# Antibody variants against a gene transfer agent family protein

The surface our antibody covers is mostly helical, with short loops alongside, and it mixes charged side chains with hydrophobic ones. It belongs to a gene transfer agent family protein from Alphaproteobacteria.

Here is the target: MLLGDIIAHLDDEAVAAEALVQLDDLVLLGRVRDASSQAGVAPGAFAARAVRLFSDGAADEDWITMLGIMGQSAEPGLACLRRMVEFALRPPERSQTCEHGH

And here is our starting Fv: VH: QITLKESGPTLVKPTQTLTLTCTFSGFSLSSIRARDSWIRQPPGKALEWLALIKFGDYTVNNPSLKSRLTVTKDTSKNQVVLTMTNMDPVDTATYYCARRYKGGSLGYWGQGTLVTVSS VL: DIQMTQSPSSLSTSVGDRVTITCRASQGILNDLAWYQQKPGKAPKLLIYEASRLRSGVASRFSGSGSGTDFTFTISSLQPEDVATYFCQQGLRYPYTFGQGTKLEIK

The predicted pose of the binder on its target:
């Protein structure tokens, strides 16, 4: 399973919601539920957006780290989701100063 | 730089199937970040998002159009293709293809092609 | 589906004036809100993404703010070339949905 396939699959709100439950990480799920509730969105929508944010803002080193995590995980899709959600839960003032140049 | 151009028929009869092609110039369709959408705009009306295609040929269709829509891509030709069945005069619109920029925003647009559906 | 409601539907004002257009989502969309400019016979042009981020190459007189359900688009000092229809779009949930647009004219 390629990283691109994982990202395309988890971009679906219903798929992301199911994957959050399958993570079986009560602390992370609680953080997602708190953030999504404060924002007035469903946890699955929050998680799907987290996937898009990672795709937009991740540096080359973040992509390389993700590939390493996938190679060492029994469940690469869930490991990727965890890291992408953790990326989205970071403080917003860390947001990228680099825009895609054109 | 990325440019997009829609091509296909400008006149279609009711019940016929519309096929539109979006041709990209510039960087490859194989980008894992790419989301390529079809959008239409009836004369004088709001834009309506129709569908998109992602990495690995995963697609999402607007449920209001149900199974009328099929989106495919051919990375060897840098093309994305929309097929829309059972056309009706209410489907008369300018049809655009667009590529995602960041988040759910659409940053790269074709010039659009007017498709008229009439007897 | 998430409905996007813009206000006003049209606006006529003078060169140099400050322009404010609002957009309200029927449910929370975080900051996944884009603003577009469309001139007659042309494709939309993306000005603002993620509610407040100016796209590279877009004039600094354009700005956006808001999160959740209420969003504002501002032109700090209207220029003649800004005559167009402006609209918002949410990109959080499929299907993507657009506001009906605000037609901006100069008196």
């Amino acid at each position: 399973m390629l990283l691109g396939d994982i990202i395309a699959h988890l971009d679906d709100e219903a798929v992301a919601a199911e994957a959050l439950v399958q993570l079986d990480d009560l602390v992370l799920l609680g953080r997602v539920r708190d953030a999504s509730s404060q924002a007035g969105v469903a946890p699955g929508a929050f998680a799907a957006r987290a996937v898009r944010l990672f795709s937009d803002g991740a540096a080359d080193e973040d992509w390389i780290t993700m590939l390493g995590i996938m190679g060492q995980s029994a469940e690469p899709g869930l490991a990727c989701l965890r890291r992408m959600v953790e990326f989205a839960l970071r403080p917003p003032e860390r947001s990228q100063t680099c825009e895609h140049g054109h | 730089q990325i440019t997009l151009k829609e091509s296909g028929p400008t006149l279609v009869k009711p019940t016929q199937t519309l096929t539109l092609t979006c041709t990209f110039s510039g960087f490859s369709l194989s980008s894992i970040r790419a989301r390529d959408s079809w959008i239409r705009q009836p004369p004088g009306k709001a834009l309506e998002w129709l569908a998109l295609i992602k990495f690995g040929d995963y697609t999402v269709n607007n449920p209001s159009l149900k199974s009328r829509l099929t989106v495919t891509k051919d990375t060897s030709k840098n093309q994305v293709v929309l097929t829309m069945t059972n056309m009706d005069p209410v489907d008369t619109a300018t049809y655009y293809c667009a590529r995602r920029y960041k988040g759910g925003s659409l940053g790269y647009w074709g010039q659009g092609t007017l498709v008229t559906v009439s007897s | 589906d998430i409905q996007m409601t813009q206000s006003p539907s049209s606006l006529s004002t003078s060169v140099g004036d400050r322009v404010t257009i609002t957009c309200r989502a029927s449910q929370g969309i975080l900051n996944d809100l884009a603003w577009y400019q469309q001139k007659p016979g042309k494709a939309p042009k993306l000005l603002i993404y993620e509610a407040s981020r100016l796209r590279s190459g877009v004039a600094s007189r354009f700005s956006g703010s808001g999160s959740g359900t209420d969003f504002t688009f501002t032109i700090s000092s209207l220029q003649p070339e800004d005559v167009a229809t402006y609209f918002c779009q949410q990109g959080l949930r499929y299907p993507y949905t657009f506001g009906q647009g605000t037609k901006l004219e100069i008196k």

Every structure and binding outcome here is computed, not measured. Numbering is sequential along each chain. Antibody residues are marked heavy or light, and all others are the target's. Each round changes the best design so far, the template.

## Round 1

We change R to H at heavy position 35, K to T at heavy 54, and L to H at light 54. Both original heavy residues form salt bridges with D11, and the lysine also contacts A8. The leucine has no steady partner.

Predicted affinity decreases sharply, and no reliable complex emerges. Removing positive charge beside D11 is a plausible cause.

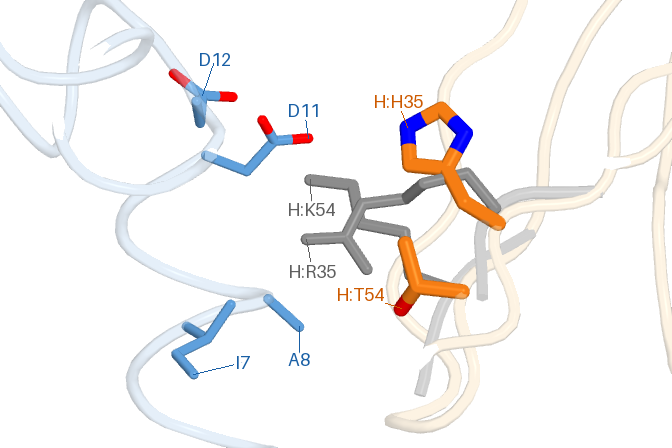
K to T at heavy 54 and R to H at heavy 35, overlaid on the template's pose near A8 and D11, with old side chains gray, new ones orange and target residues blue. Here and below, any dashes link polar atoms that lie close in one sampled model; a bond that most other predictions lack is treated as absent in the text.

## Round 2

Next come F to Y at heavy position 55, K to R at heavy 102, and L to F at light 30. The phenylalanine touches L2, G4 and D5; the lysine, D56; the leucine, A39, V41 and R49.

This variant is expected to be a much stronger binder and becomes the template. Light F30 additionally reaches F46, heavy Y55 lets go of L2, and heavy R102 stays against D56. Fuller hydrophobic packing may help, though no change is tested alone.

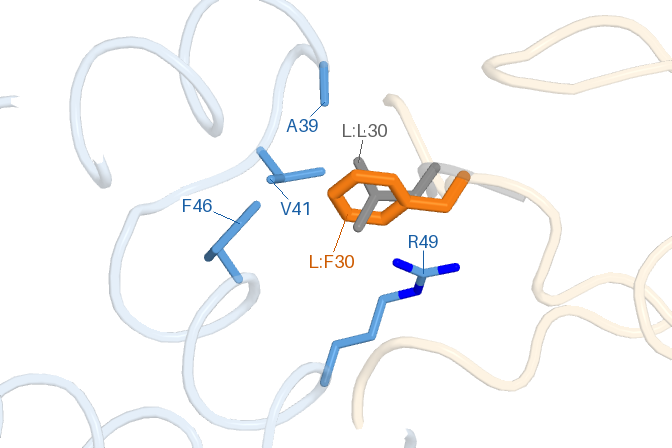
L to F at light 30, with A39, V41, F46 and R49.

## Round 3

We try I to F at heavy position 32, R to G at heavy 35, and F back to L at light 30. These positions touch G4 and I7, D11, and the patch around F46, respectively.

The set is predicted to impair binding severely, leaving the antibody's placement uncertain. Losing both a salt bridge and aromatic packing could explain it.

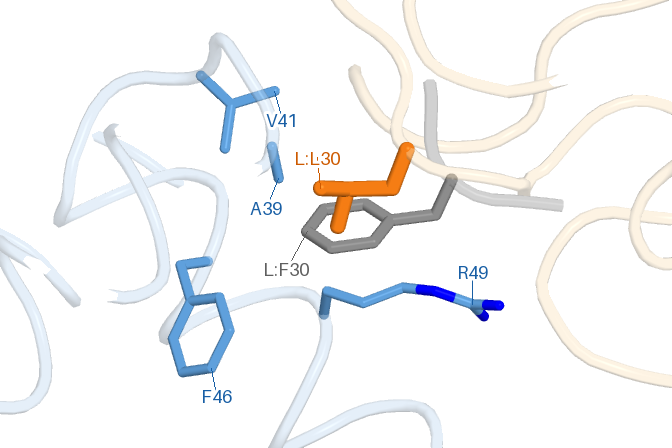
F to L at light 30, with A39, V41, F46 and R49.

## Round 4

Now Q becomes I at light position 27, which grazes G40, and Y becomes F at light 94, which hydrogen-bonds to D11.

Predicted affinity falls steeply, with no dependable structure to inspect. Phenylalanine lacks tyrosine's hydroxyl, so suspicion falls on the bond to D11.

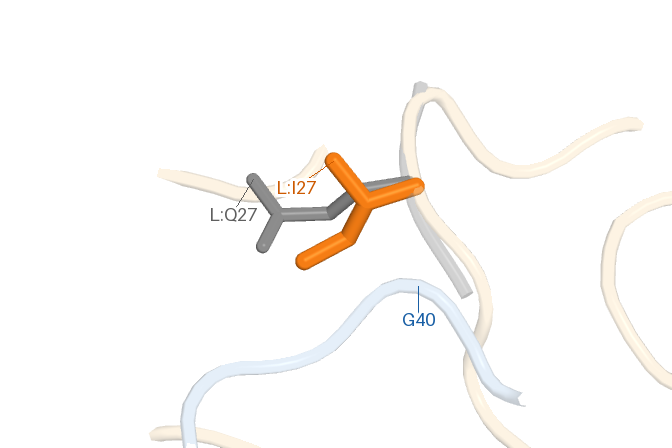
Q to I at light 27, beside G40.

## Round 5

We change Y to F at heavy position 58, which rests against A8 and H9, and F to W at light 30, on the F46 patch.

The pair is predicted to weaken binding greatly. Both rings keep their partners, and tryptophan adds A45, but light D32 loses a salt bridge to R49, as does heavy K54 to D11. The bulkier ring may unsettle the fit.

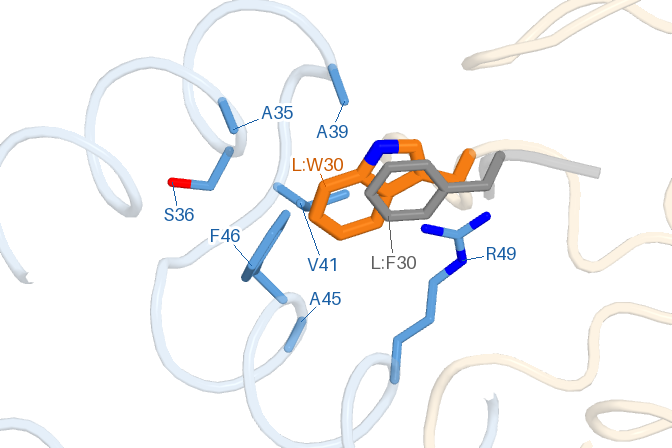
F to W at light 30, with A39, V41, A45, F46 and R49.

## Round 6

Here Y to F at heavy position 58, against A8 and H9, accompanies G to L at light 28, which skims A39, G40 and V41.

We get what is expected to be a far weaker binder, without a convincing placement. Leucine may crowd the target's loop, or the tyrosine hydroxyl may matter.

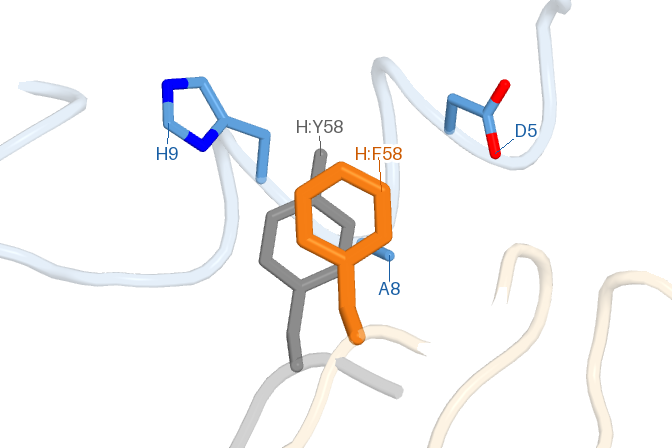
Y to F at heavy 58, with D5, A8 and H9.

## Round 7

We make R to L at heavy position 100, R to Y at heavy 102, and D to K at light 32. The first arginine forms a salt bridge with D56, the second lies against it, and the aspartate pairs with R49.

Predicted affinity drops dramatically, and the binding geometry is unresolved. Charge offers an explanation: D56 loses positive partners, while R49 would face a lysine.

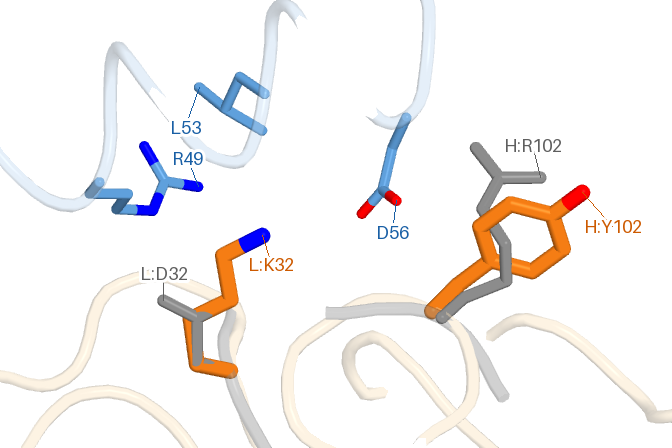
R to Y at heavy 102 and D to K at light 32, overlaid on the template's pose near R49, L53 and D56.

## Round 8

Consider R to H at heavy position 100, D to Q at light 32, and R to N at light 93. The originals form salt bridges with D56, R49 and E13, respectively.

Together these are predicted to impair binding badly, and no trustworthy complex results. Largely neutral replacements probably sacrifice electrostatic attraction, though we cannot say which bridge matters.

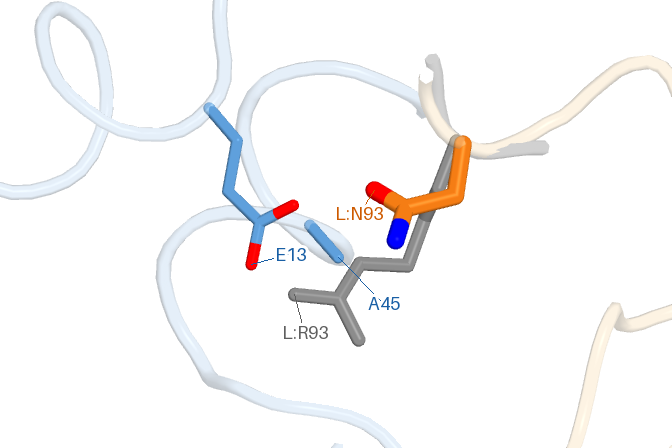
R to N at light 93, overlaid on the template's pose near E13 and A45.

## Round 9

We change K to R at heavy position 54 and Y to E at heavy 58. The lysine bonds to the backbones of A8 and D11 and pairs with D11's charge. The tyrosine covers A8 and H9.

Predicted affinity decreases greatly, with no settled arrangement. Arginine may fit the lysine's site poorly, while glutamate removes a ring and brings negative charge near D5.

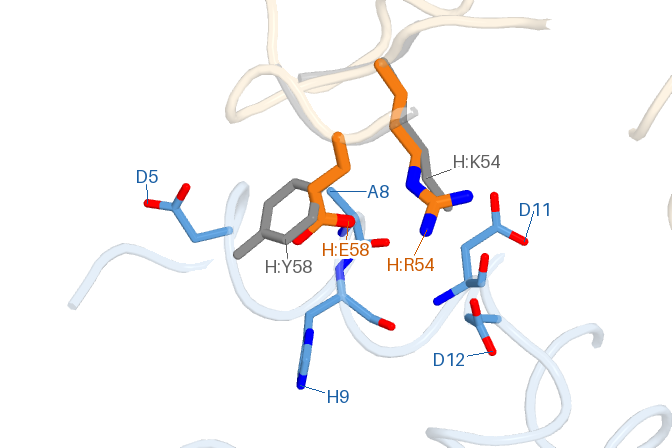
K to R at heavy 54 and Y to E at heavy 58, overlaid on the template's pose near D5, A8, H9 and D11.

## Round 10

Now we take K to H at heavy position 54, which holds A8 and D11, and F to M at light 30, on the F46 patch.

This is expected to be a much weaker binder. Yet histidine still touches A8 and hydrogen-bonds to D11, and methionine keeps phenylalanine's partners. Perhaps the lysine's backbone bonds matter, or a flexible chain packs less well than a ring.

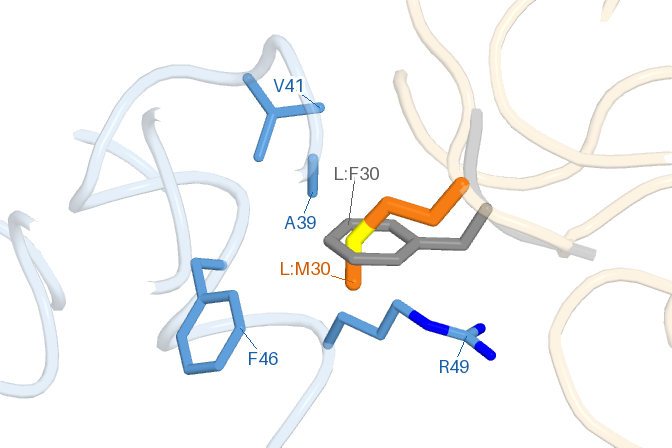
F to M at light 30, with A39, V41, F46 and R49.

## Round 11

We try Y to R at heavy position 55, against G4 and D5, and Y to F at light 94, hydrogen-bonded to D11.

The combination is predicted to weaken binding. Arginine gains a salt bridge with D5, but light F94 hardly reaches D11, and heavy K54 loses its bridge there. The gain apparently cannot offset a looser hold on D11.

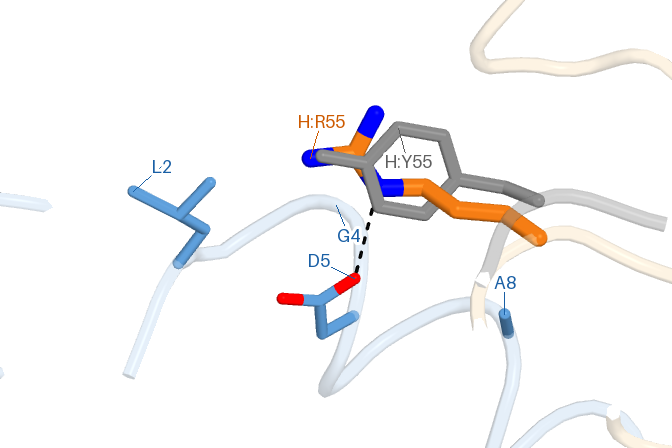
Y to R at heavy 55, with L2, G4, D5 and A8.

## Round 12

Next are T to K at heavy position 59, which has no steady contact, and R to S at light 93, which pairs with E13 and touches A45.

Predicted affinity increases, and both changes enter the template. Serine hydrogen-bonds to E13, while heavy K59 finds no lasting partner. Heavy Y58 reaches D5 and light G28 makes a backbone hydrogen bond with G40, although heavy K54 loses its salt bridge. The smaller serine may let nearby loops settle closer.

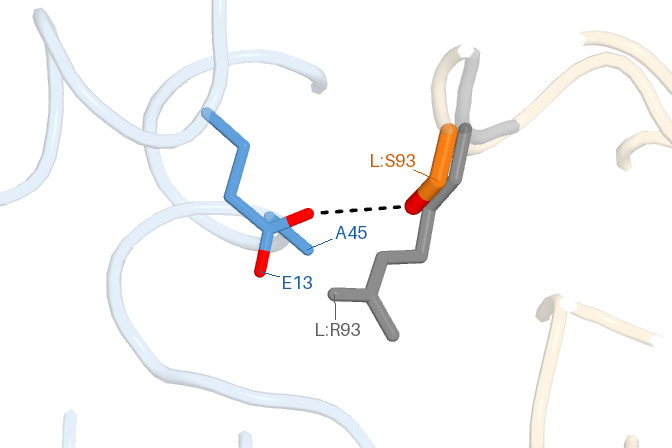
R to S at light 93, with E13 and A45.

## Round 13

We change I to Y at heavy position 32, R to N at heavy 100, and G to L at light 28. The isoleucine touches G4 and W63, the arginine pairs with D56, and the glycine bonds to G40.

These are predicted to weaken binding drastically, leaving no credible placement. Crowding and a lost charge pair are both possible causes.

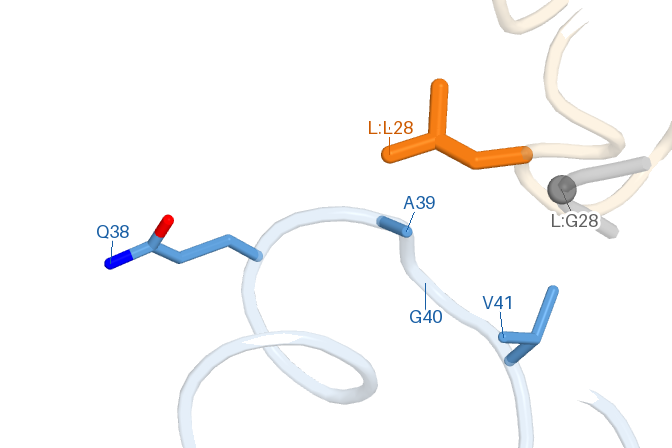
G to L at light 28, with Q38, A39, G40 and V41.

## Round 14

Now come S to N at heavy position 30 and S to A at heavy 105. Neither serine touches the target consistently.

The pair is predicted to improve binding, so we carry both forward. Neither replacement makes steady contact. Elsewhere, heavy R102 bonds to D56's backbone and light D32 settles against R49, but heavy G103 loses its bond to D56 and heavy R100 nears the similarly charged R52. These mixed shifts do not clearly explain the gain.

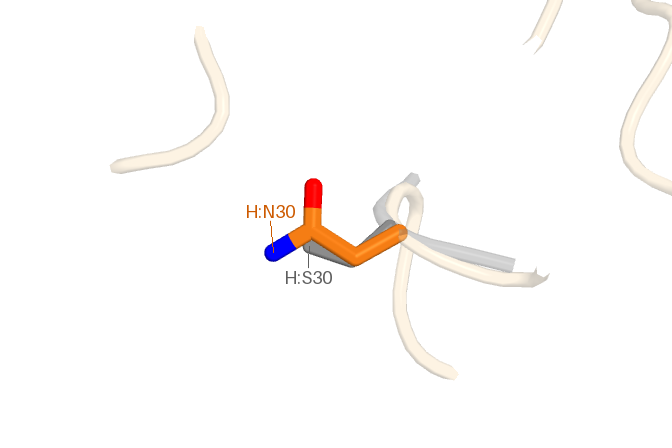
S to N at heavy 30, with no target residue close enough to draw.

## Round 15

We make R to Y at heavy position 35, R to W at heavy 102, and F to E at light 30. The originals engage D11, D56 and the F46 patch, respectively.

Predicted affinity decreases steeply. Tyrosine trades the D11 salt bridge for a hydrogen bond, and light Y94 loses D11. Tryptophan touches D56 without the backbone bond. Glutamate pairs with R49 but leaves F46, probably a poor exchange on a largely hydrophobic patch.

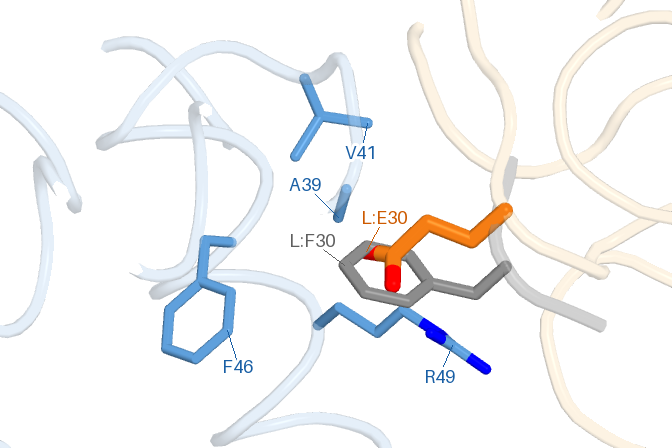
F to E at light 30, with A39, V41, F46 and R49.

## Round 16

We change D to A at light position 32, which pairs with R49, and Y to R at light 94, which touches and hydrogen-bonds to D11.

The variant is expected to be a far weaker binder, and its placement is unclear. Alanine cannot form the salt bridge, and arginine may crowd the positive residues already around D11.

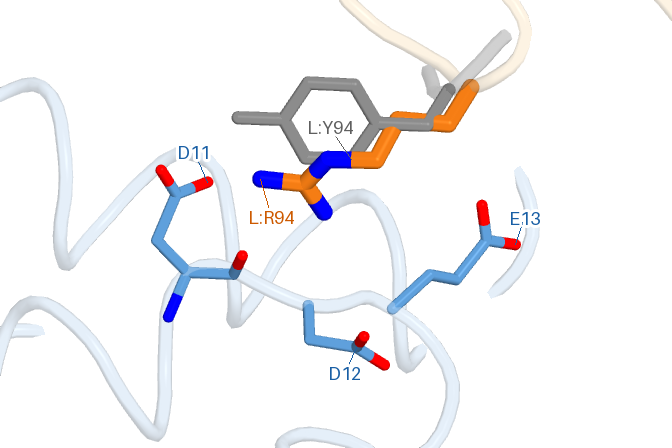
Y to R at light 94, overlaid on the template's pose near D11, D12 and E13.

## What this target wants

The best design combines rounds 2, 12 and 14, and is predicted to bind far more strongly than the start: VH: QITLKESGPTLVKPTQTLTLTCTFSGFSLNSIRARDSWIRQPPGKALEWLALIKYGDYKVNNPSLKSRLTVTKDTSKNQVVLTMTNMDPVDTATYYCARRYRGGALGYWGQGTLVTVSS VL: DIQMTQSPSSLSTSVGDRVTITCRASQGIFNDLAWYQQKPGKAPKLLIYEASRLRSGVASRFSGSGSGTDFTFTISSLQPEDVATYFCQQGLSYPYTFGQGTKLEIK

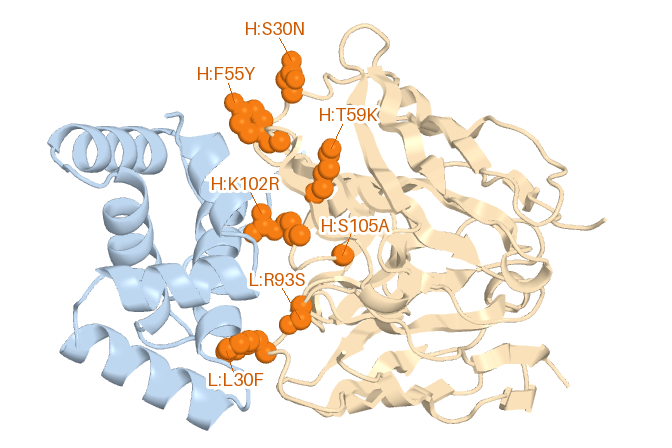
The whole final complex, target pale blue and binder pale orange, with side chains that differ from the start as orange spheres.

Because changes come in groups, individual preferences remain inferences. Around D11, the predictions favor arginine at heavy 35 for charge, lysine at heavy 54 for backbone hydrogen bonds, and tyrosine at light 94 for its hydroxyl. They favor arginines at heavy 100 and 102 beside D56, and aspartate at light 32 opposite R49. At E13, a small polar serine at light 93 appears sufficient.

For packing, they favor phenylalanine at light 30 against A39, V41 and F46, tyrosines at heavy 55 and 58 along the helix from G4 to H9, and isoleucine at heavy 32. They argue against stripping the charged partners from D11, D56 or R49, and against adding bulk at light 28, where glycine lies close to the target's backbone.